# A minibinder at the strands and loops of Hfq

The target is the bacterial RNA-binding protein Hfq: MAKIKNNCQDNFLQQVRREKVGVIIYLVNGFQLKGIVRGYDNFTLFLENEGKIQMVYKHAITTISPMKPIKIAFSPVQDIQEMSDKKIVSENEDNEE

The starting design is a 76-residue minibinder: SNSNYAYAEFDMRGKDGGVMPTVMYVAPGDTIKKLEKVRDRVAALMRAAGNTEIADQFEKYFNENADKFEALIKAQ

Structure prediction before any mutation:
Amino acid sequence: MAKIKNNCQDNFLQQVRREKVGVIIYLVNGFQLKGIVRGYDNFTLFLENEGKIQMVYKHAITTISPMKPIKIAFSPVQDIQEMSDKKIVSENEDNEE
Amino acid sequence: SNSNYAYAEFDMRGKDGGVMPTVMYVAPGDTIKKLEKVRDRVAALMRAAGNTEIADQFEKYFNENADKFEALIKAQ
Repeated sequence: MAKIKNNCQDNFLQQVRREKVGVIIYLVNGFQLKGIVRGYDNFTLFLENEGKIQMVYKHAITTISPMKPIKIAFSPVQDIQEMSDKKIVSENEDNEE
Repeated sequence: SNSNYAYAEFDMRGKDGGVMPTVMYVAPGDTIKKLEKVRDRVAALMRAAGNTEIADQFEKYFNENADKFEALIKAQ
């Protein structure tokens, strides 16, 4: 399923950074970068690979994906507020499970 | 103070139950032709890594939403 979002909230970046998921970043020039997202802001992303951190401008990025399939489902934090009110209200209440 | 970035989230699942959540950024000045080239390159790299079912889903989800990507580009 593909979902279109039009805002600057990067739940994907927040989650891959938090979970330390290795990612591939596909650049507009056809190159790719691999590493762990260590930080980001509205215009840039900081990627760590082999102990080195490089800054990548978001304007240069086309796509970001995990390097391989993962078993950890991302938490749709913002999605809970809107489309999953019916579903996540029962799960989101307080994580007591 | 921020540029108008939009993005598409793709939820792919392999036969082994692994997931590959993927984000494609859509920048001002992009074209559907450029996004189609990105689709092909990303899918090819996924296949080269052995993730053929995931690549097929990525292409399918992209193609099913092409009109929405064009609308997203025009909105920027």

At the site, the binder's first strand pairs backbone to backbone with target M1, K3 and K5, and its second strand with target T62 and I64. The loop between them lies along target P66 to K71. The binder's first helix covers target Y26, and its second meets target M1 and I4.

All structures and binding outcomes here are computed predictions, with no experiment behind them. Each variant is made from the current lead, the best design so far, and its swaps carry forward only if it improves on that lead. Residues belong to the binder unless marked as target or Hfq.

## The loop between the strands

Once G17D is made, the binder is predicted to hold the target far more loosely. Loop residue G17 only grazes target K71, and although aspartate might complement that lysine, the variant cannot be placed reliably on Hfq. The loop may need the backbone freedom of glycine.

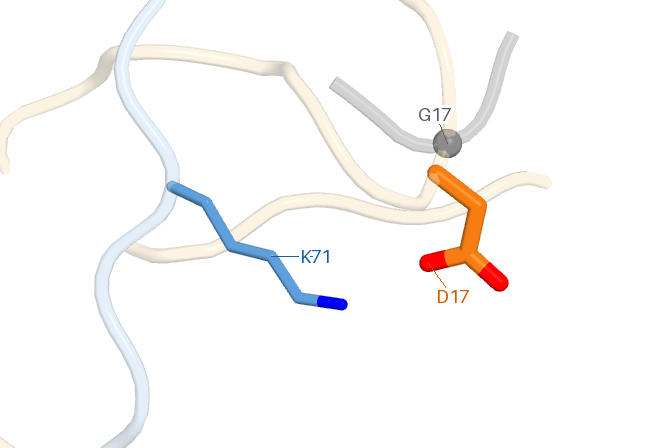
G17D beside target K71, with the old residue in gray, the new side chain in orange and target residues in blue. Only one of the repeated predictions is pictured each time, with dashes for its possible hydrogen bonds; only those that persist from model to model count as bonds in the text.

Predicted binding after D11H, M20Q, T22N and L72M is greatly reduced. In the lead, D11 pairs with target M1, M20 rests on target P66 and K68, T22 hydrogen-bonds to target S65, and L72 covers target I4. No dependable complex emerges, and the loss cannot be assigned to one swap.

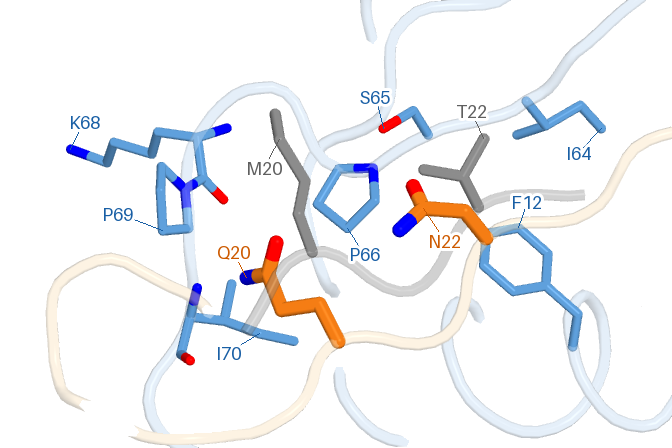
M20Q and T22N laid onto the earlier design's pose, near target S65, P66 and K68.

## Around target P69 and Y26

Under N51Y, modelled binding is better, and this variant becomes the current lead. The asparagine, in the loop between the helices, touches target P69, whereas tyrosine also reaches target K68. An aromatic ring plausibly offers a broader surface to the proline ring and the lysine's hydrocarbon stem.

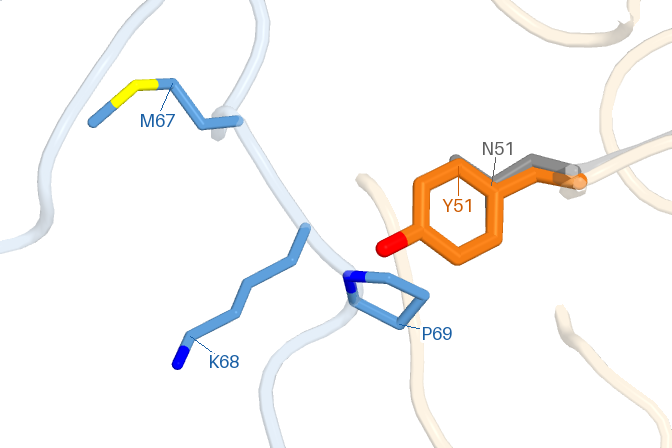
N51Y beside target M67, K68 and P69.

Upon L45D, the complex is expected to form about as readily, so the lead keeps leucine. On the first helix, L45 lies against target Y26 and Q32. Aspartate gives up the latter but adds a hydrogen bond to the tyrosine, perhaps an even trade. Packing also shifts at V19, P21 and Y25.

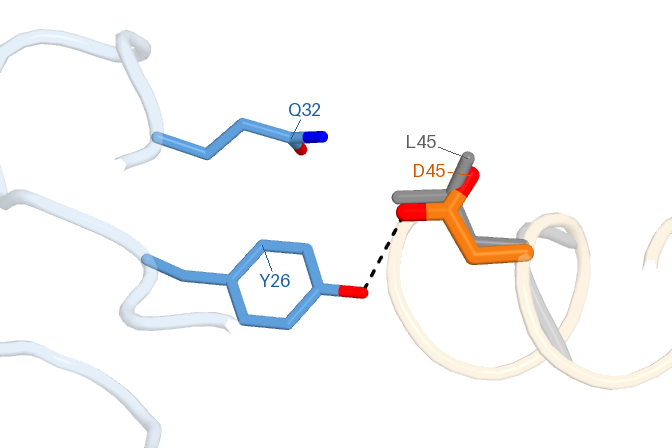
L45D near target Y26 and Q32, with the old binder laid onto the new pose.

## The first strand and the target's N-terminus

The variant with E9S and Y51Q is predicted to bind far worse. E9 pairs with the backbone of target K3 and forms a salt bridge with target K5, and serine keeps neither interaction. Glutamine at 51 merely brushes target P69. The binder shifts, and Y7 loses its pairing with target K5, but either swap could be responsible.

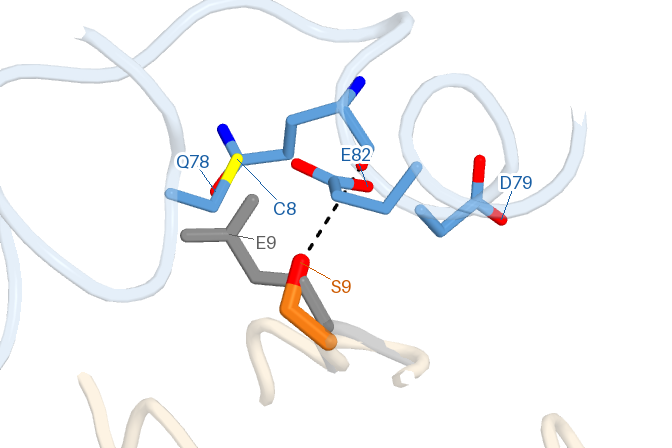
E9S near target C8, Q78 and D79, with the old binder laid onto the new pose.

Together, Y7F, E9F, V42I and Q76E mark a large predicted regression from the current lead. There, Y7 hydrogen-bonds to the backbone of target C8 and Q9, V42 sits against target Y26 and T63, and Q76 has no lasting contact. The variant has no trustworthy placement, possibly for want of the Y7 hydroxyl or the E9 charge.

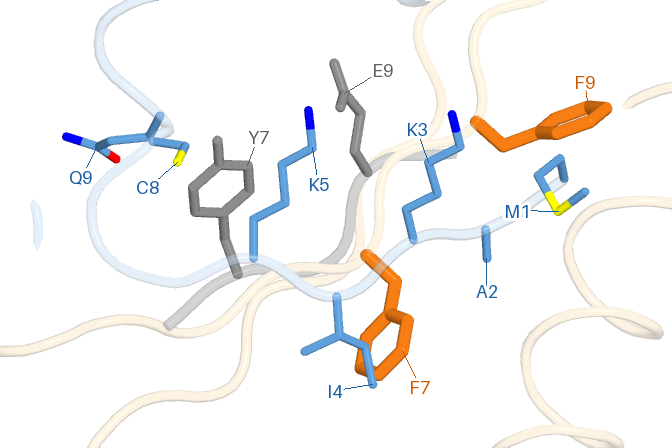
Y7F and E9F laid onto the earlier design's pose, near target K3, K5, C8 and Q9.

With Y7V, T22V, Y25Q and Y61Q in place, the binder's computed hold is much looser. The swaps remove the T22 hydroxyl beside target S65, along with the rings that Y7 sets against target K5, Y25 against target I61 and I64, and Y61 against target M1. The resulting geometry is too uncertain to separate their effects.

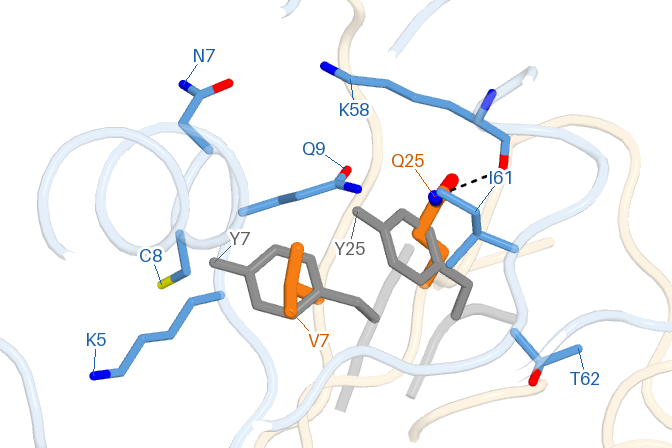
Y25Q and Y7V near target K5, Q9, I61 and T62.

Modelled binding after Y7F, E9D, F10W and D11Q falls sharply. All of these positions line the strand that follows target M1 to K5. The model settles on no reliable arrangement, so the missing hydroxyl, the shorter acid and the bulkier ring beside target A2 all remain possible causes.

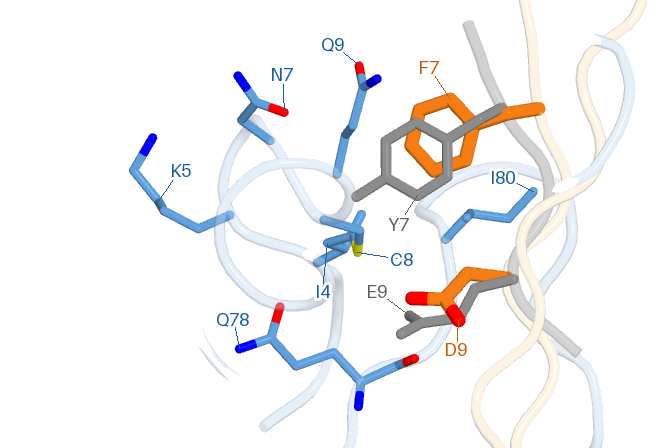
Y7F and E9D near target I4, K5, C8 and Q9.

Under Y7D and R41E, predicted binding is far worse. A small charged group replaces the ring lying on target K5, C8 and Q9, and the charge beside target G30 is reversed. Either change might disrupt the interface, and the new contacts cannot be established.

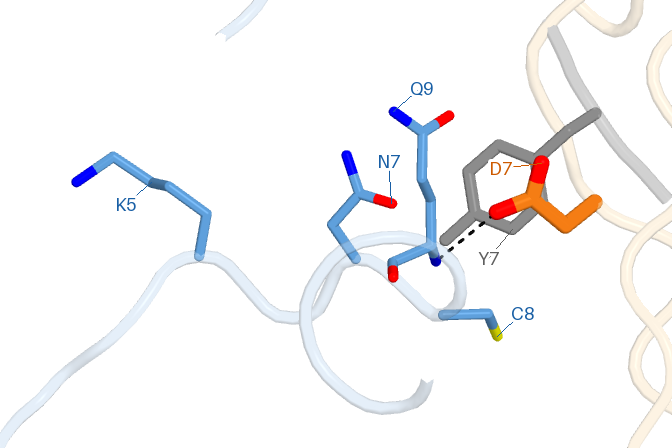
Y7D beside target K5, N7, C8 and Q9.

## The second strand and its neighbours

Upon G18T, Y25Q, L45D and I54F, the complex is predicted to form more readily, and all four swaps enter the current lead. T18 settles against target P69 and I70, which glycine only skimmed, while F54 retains the contact with target P69. Q25 loses the tyrosine's packing but keeps its pairing with target T62 and hydrogen-bonds to the backbone of target I61. D45 again bonds to target Y26. Since L45D alone is neutral, the gain probably involves the other swaps, though none is isolated.

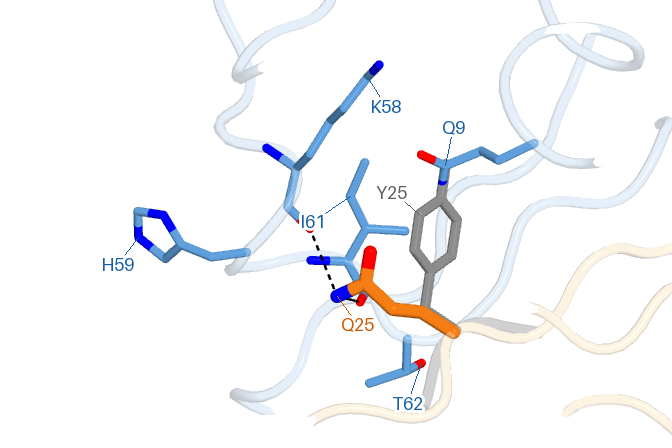
Y25Q near target Q9, I61 and T62, with the old binder laid onto the new pose.

The variant carrying M20W, P21Y, T22I and V38Y is expected to bind much worse. W20 adds contacts with target S65 and M67, and Y38 reaches target Y26, L27 and G30. However, Y21 loses proline's contacts with target P66, I70 and F74, and I22 loses the hydrogen bond to target S65. Added bulk apparently cannot replace the original fit.

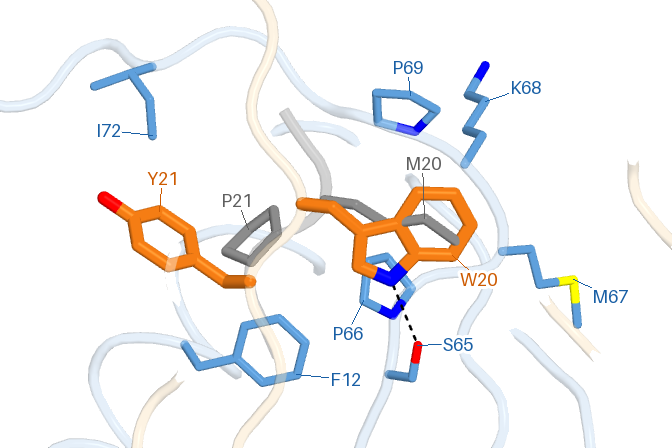
P21Y and M20W near target F12 and S65 to P69.

## The helices and adjoining surfaces

Y61Q with L72V is a predicted step back from the current lead. On the second helix, Q61 still touches target M1, but the shorter V72 scarcely reaches target I4. D11 also loses its pairing with target M1. The pair may give less support to the target's N-terminal strand.

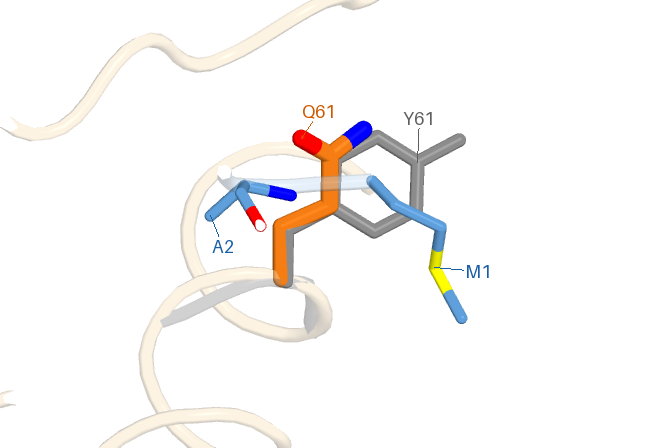
Y61Q near target M1 and A2, with the old binder laid onto the new pose.

Once A6F and R41P are introduced, the binder is modelled to bind about as before. F6 gains packing against target I4, while P41 gives up arginine's hydrogen bond to the backbone of target G30. These effects may cancel or may both be small, even though proline usually strains a helix.

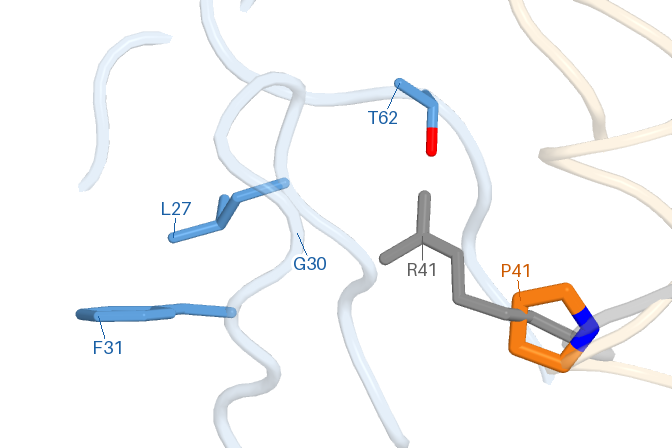
R41P near target L27, G30, F31 and T62.

Computed binding after M20H is greatly reduced. Methionine spans target P66, K68 and P69. Histidine keeps the prolines and bonds to the backbone of target P66, but leaves the lysine, and Y7 loses a hydrogen bond to target Q9. A flexible nonpolar chain may fit better here, although the contacts hardly explain so large a drop.

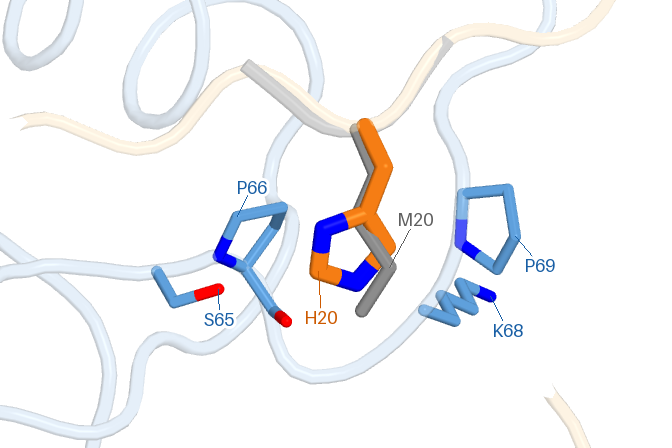
M20H near target P66, K68 and P69, with the old binder laid onto the new pose.

Under L72K, predicted binding is essentially unaffected. Lysine lies against target I4 as leucine does, presumably using its long hydrocarbon stem while the charged tip stays exposed.

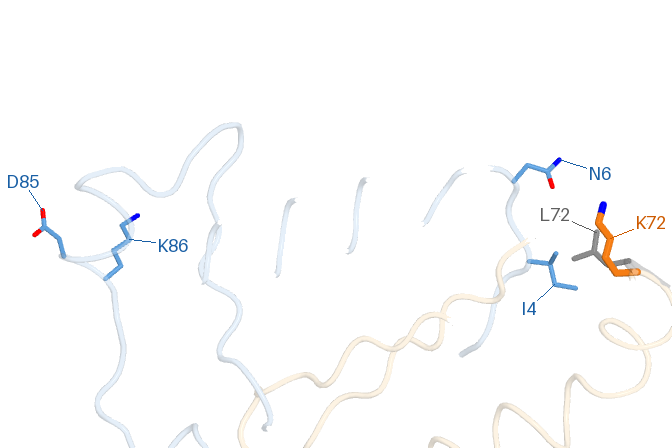
L72K near target I4 and N6.

Upon M24Y, the complex is expected to form about as readily. Both side chains make only glancing contact with target T62 and T63, suggesting that this second-strand position contributes little to recognition.

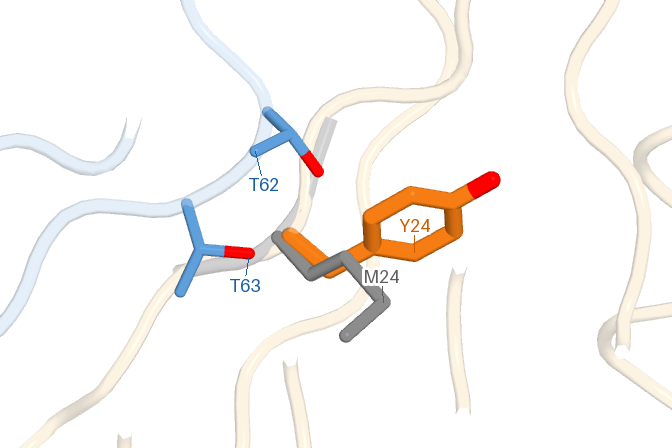
M24Y beside target T62 and T63.

The L72D variant is predicted to bind worse. Aspartate loses target I4 and finds no stable contact in its place. Because lysine is tolerated, the likely problem is too little nonpolar reach, though negative charge may also matter.

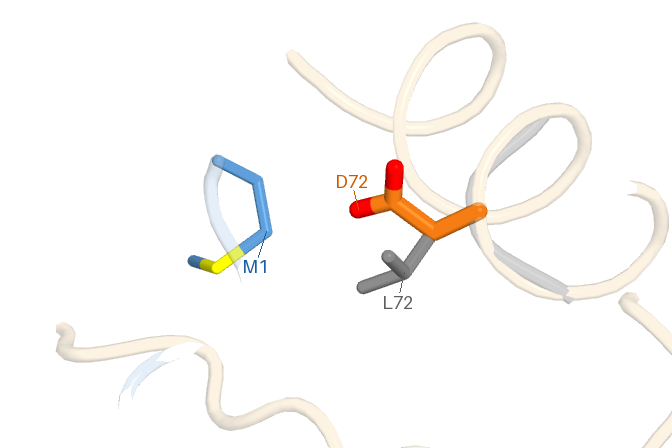
L72D with target M1, the old binder laid onto the new pose.

## Side chains along the paired strands

V23I with D30M is a predicted improvement and becomes the current lead. I23 keeps valine's backbone pairing and its contacts with target Q9 and F12, and now also presses against target I64. In a loop, M30 reaches target T62, where aspartate had no lasting contact. Fuller nonpolar packing is a plausible cause, but neither swap is tested alone.

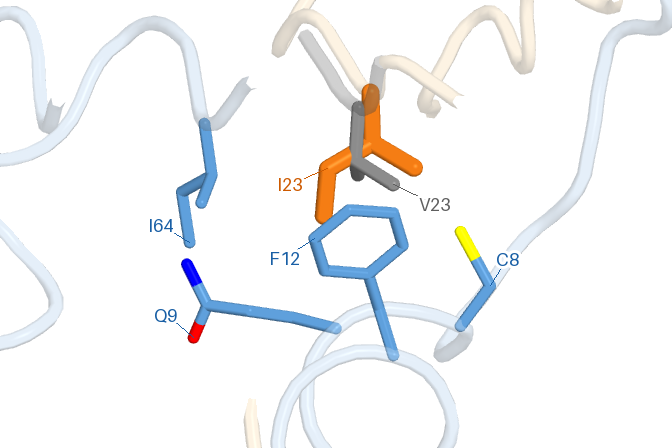
V23I among target C8, Q9, F12 and I64.

Once A8G and T22D are made, the modelled hold on the target is far looser. D22 preserves the hydrogen bond to target S65, while G8 loses alanine's light touch on target K3 and I4. The binder shifts, and Y7 and E9 lose their backbone pairing. Glycine and aspartate both favor strands poorly, which may explain the disruption.

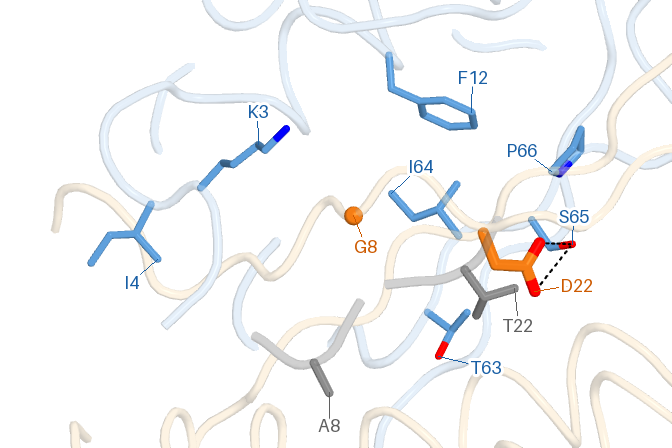
T22D and A8G near target K3, I4, I64 and S65.

## The whole interface

The best design carries G18T, V23I, Y25Q, D30M, L45D, N51Y and I54F. Its interface is modelled with confidence, and it is predicted to bind far better than the start.

Its sequence is: SNSNYAYAEFDMRGKDGTVMPTIMQVAPGMTIKKLEKVRDRVAADMRAAGYTEFADQFEKYFNENADKFEALIKAQ

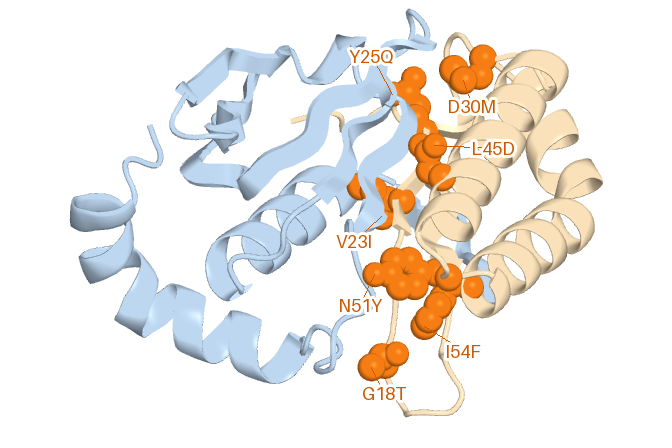
The final complex, with the target in pale blue, the binder in pale orange and side chains that differ from the start as orange spheres.

The predictions favor a binder that keeps both strands paired with Hfq, through positions 7, 9 and 11 and positions 23 and 25. They support retaining Y7 against target C8 and Q9, E9 opposite target K5, and T22 beside target S65, although these are only changed alongside other swaps.

Around target P66 to I70, they favor flexible, nonpolar M20 and aromatic Y51. T18, Q25 and F54 are supported as part of a group, as is the nonpolar pair I23 and M30. Position 72 appears to need a hydrocarbon stretch long enough to reach target I4, while 24 and 45 tolerate the alternatives tried. The predictions argue against aspartate at 17 or 72, histidine at 20, and combinations that load the loop and its neighbours with large rings or put poor strand formers into the paired strands.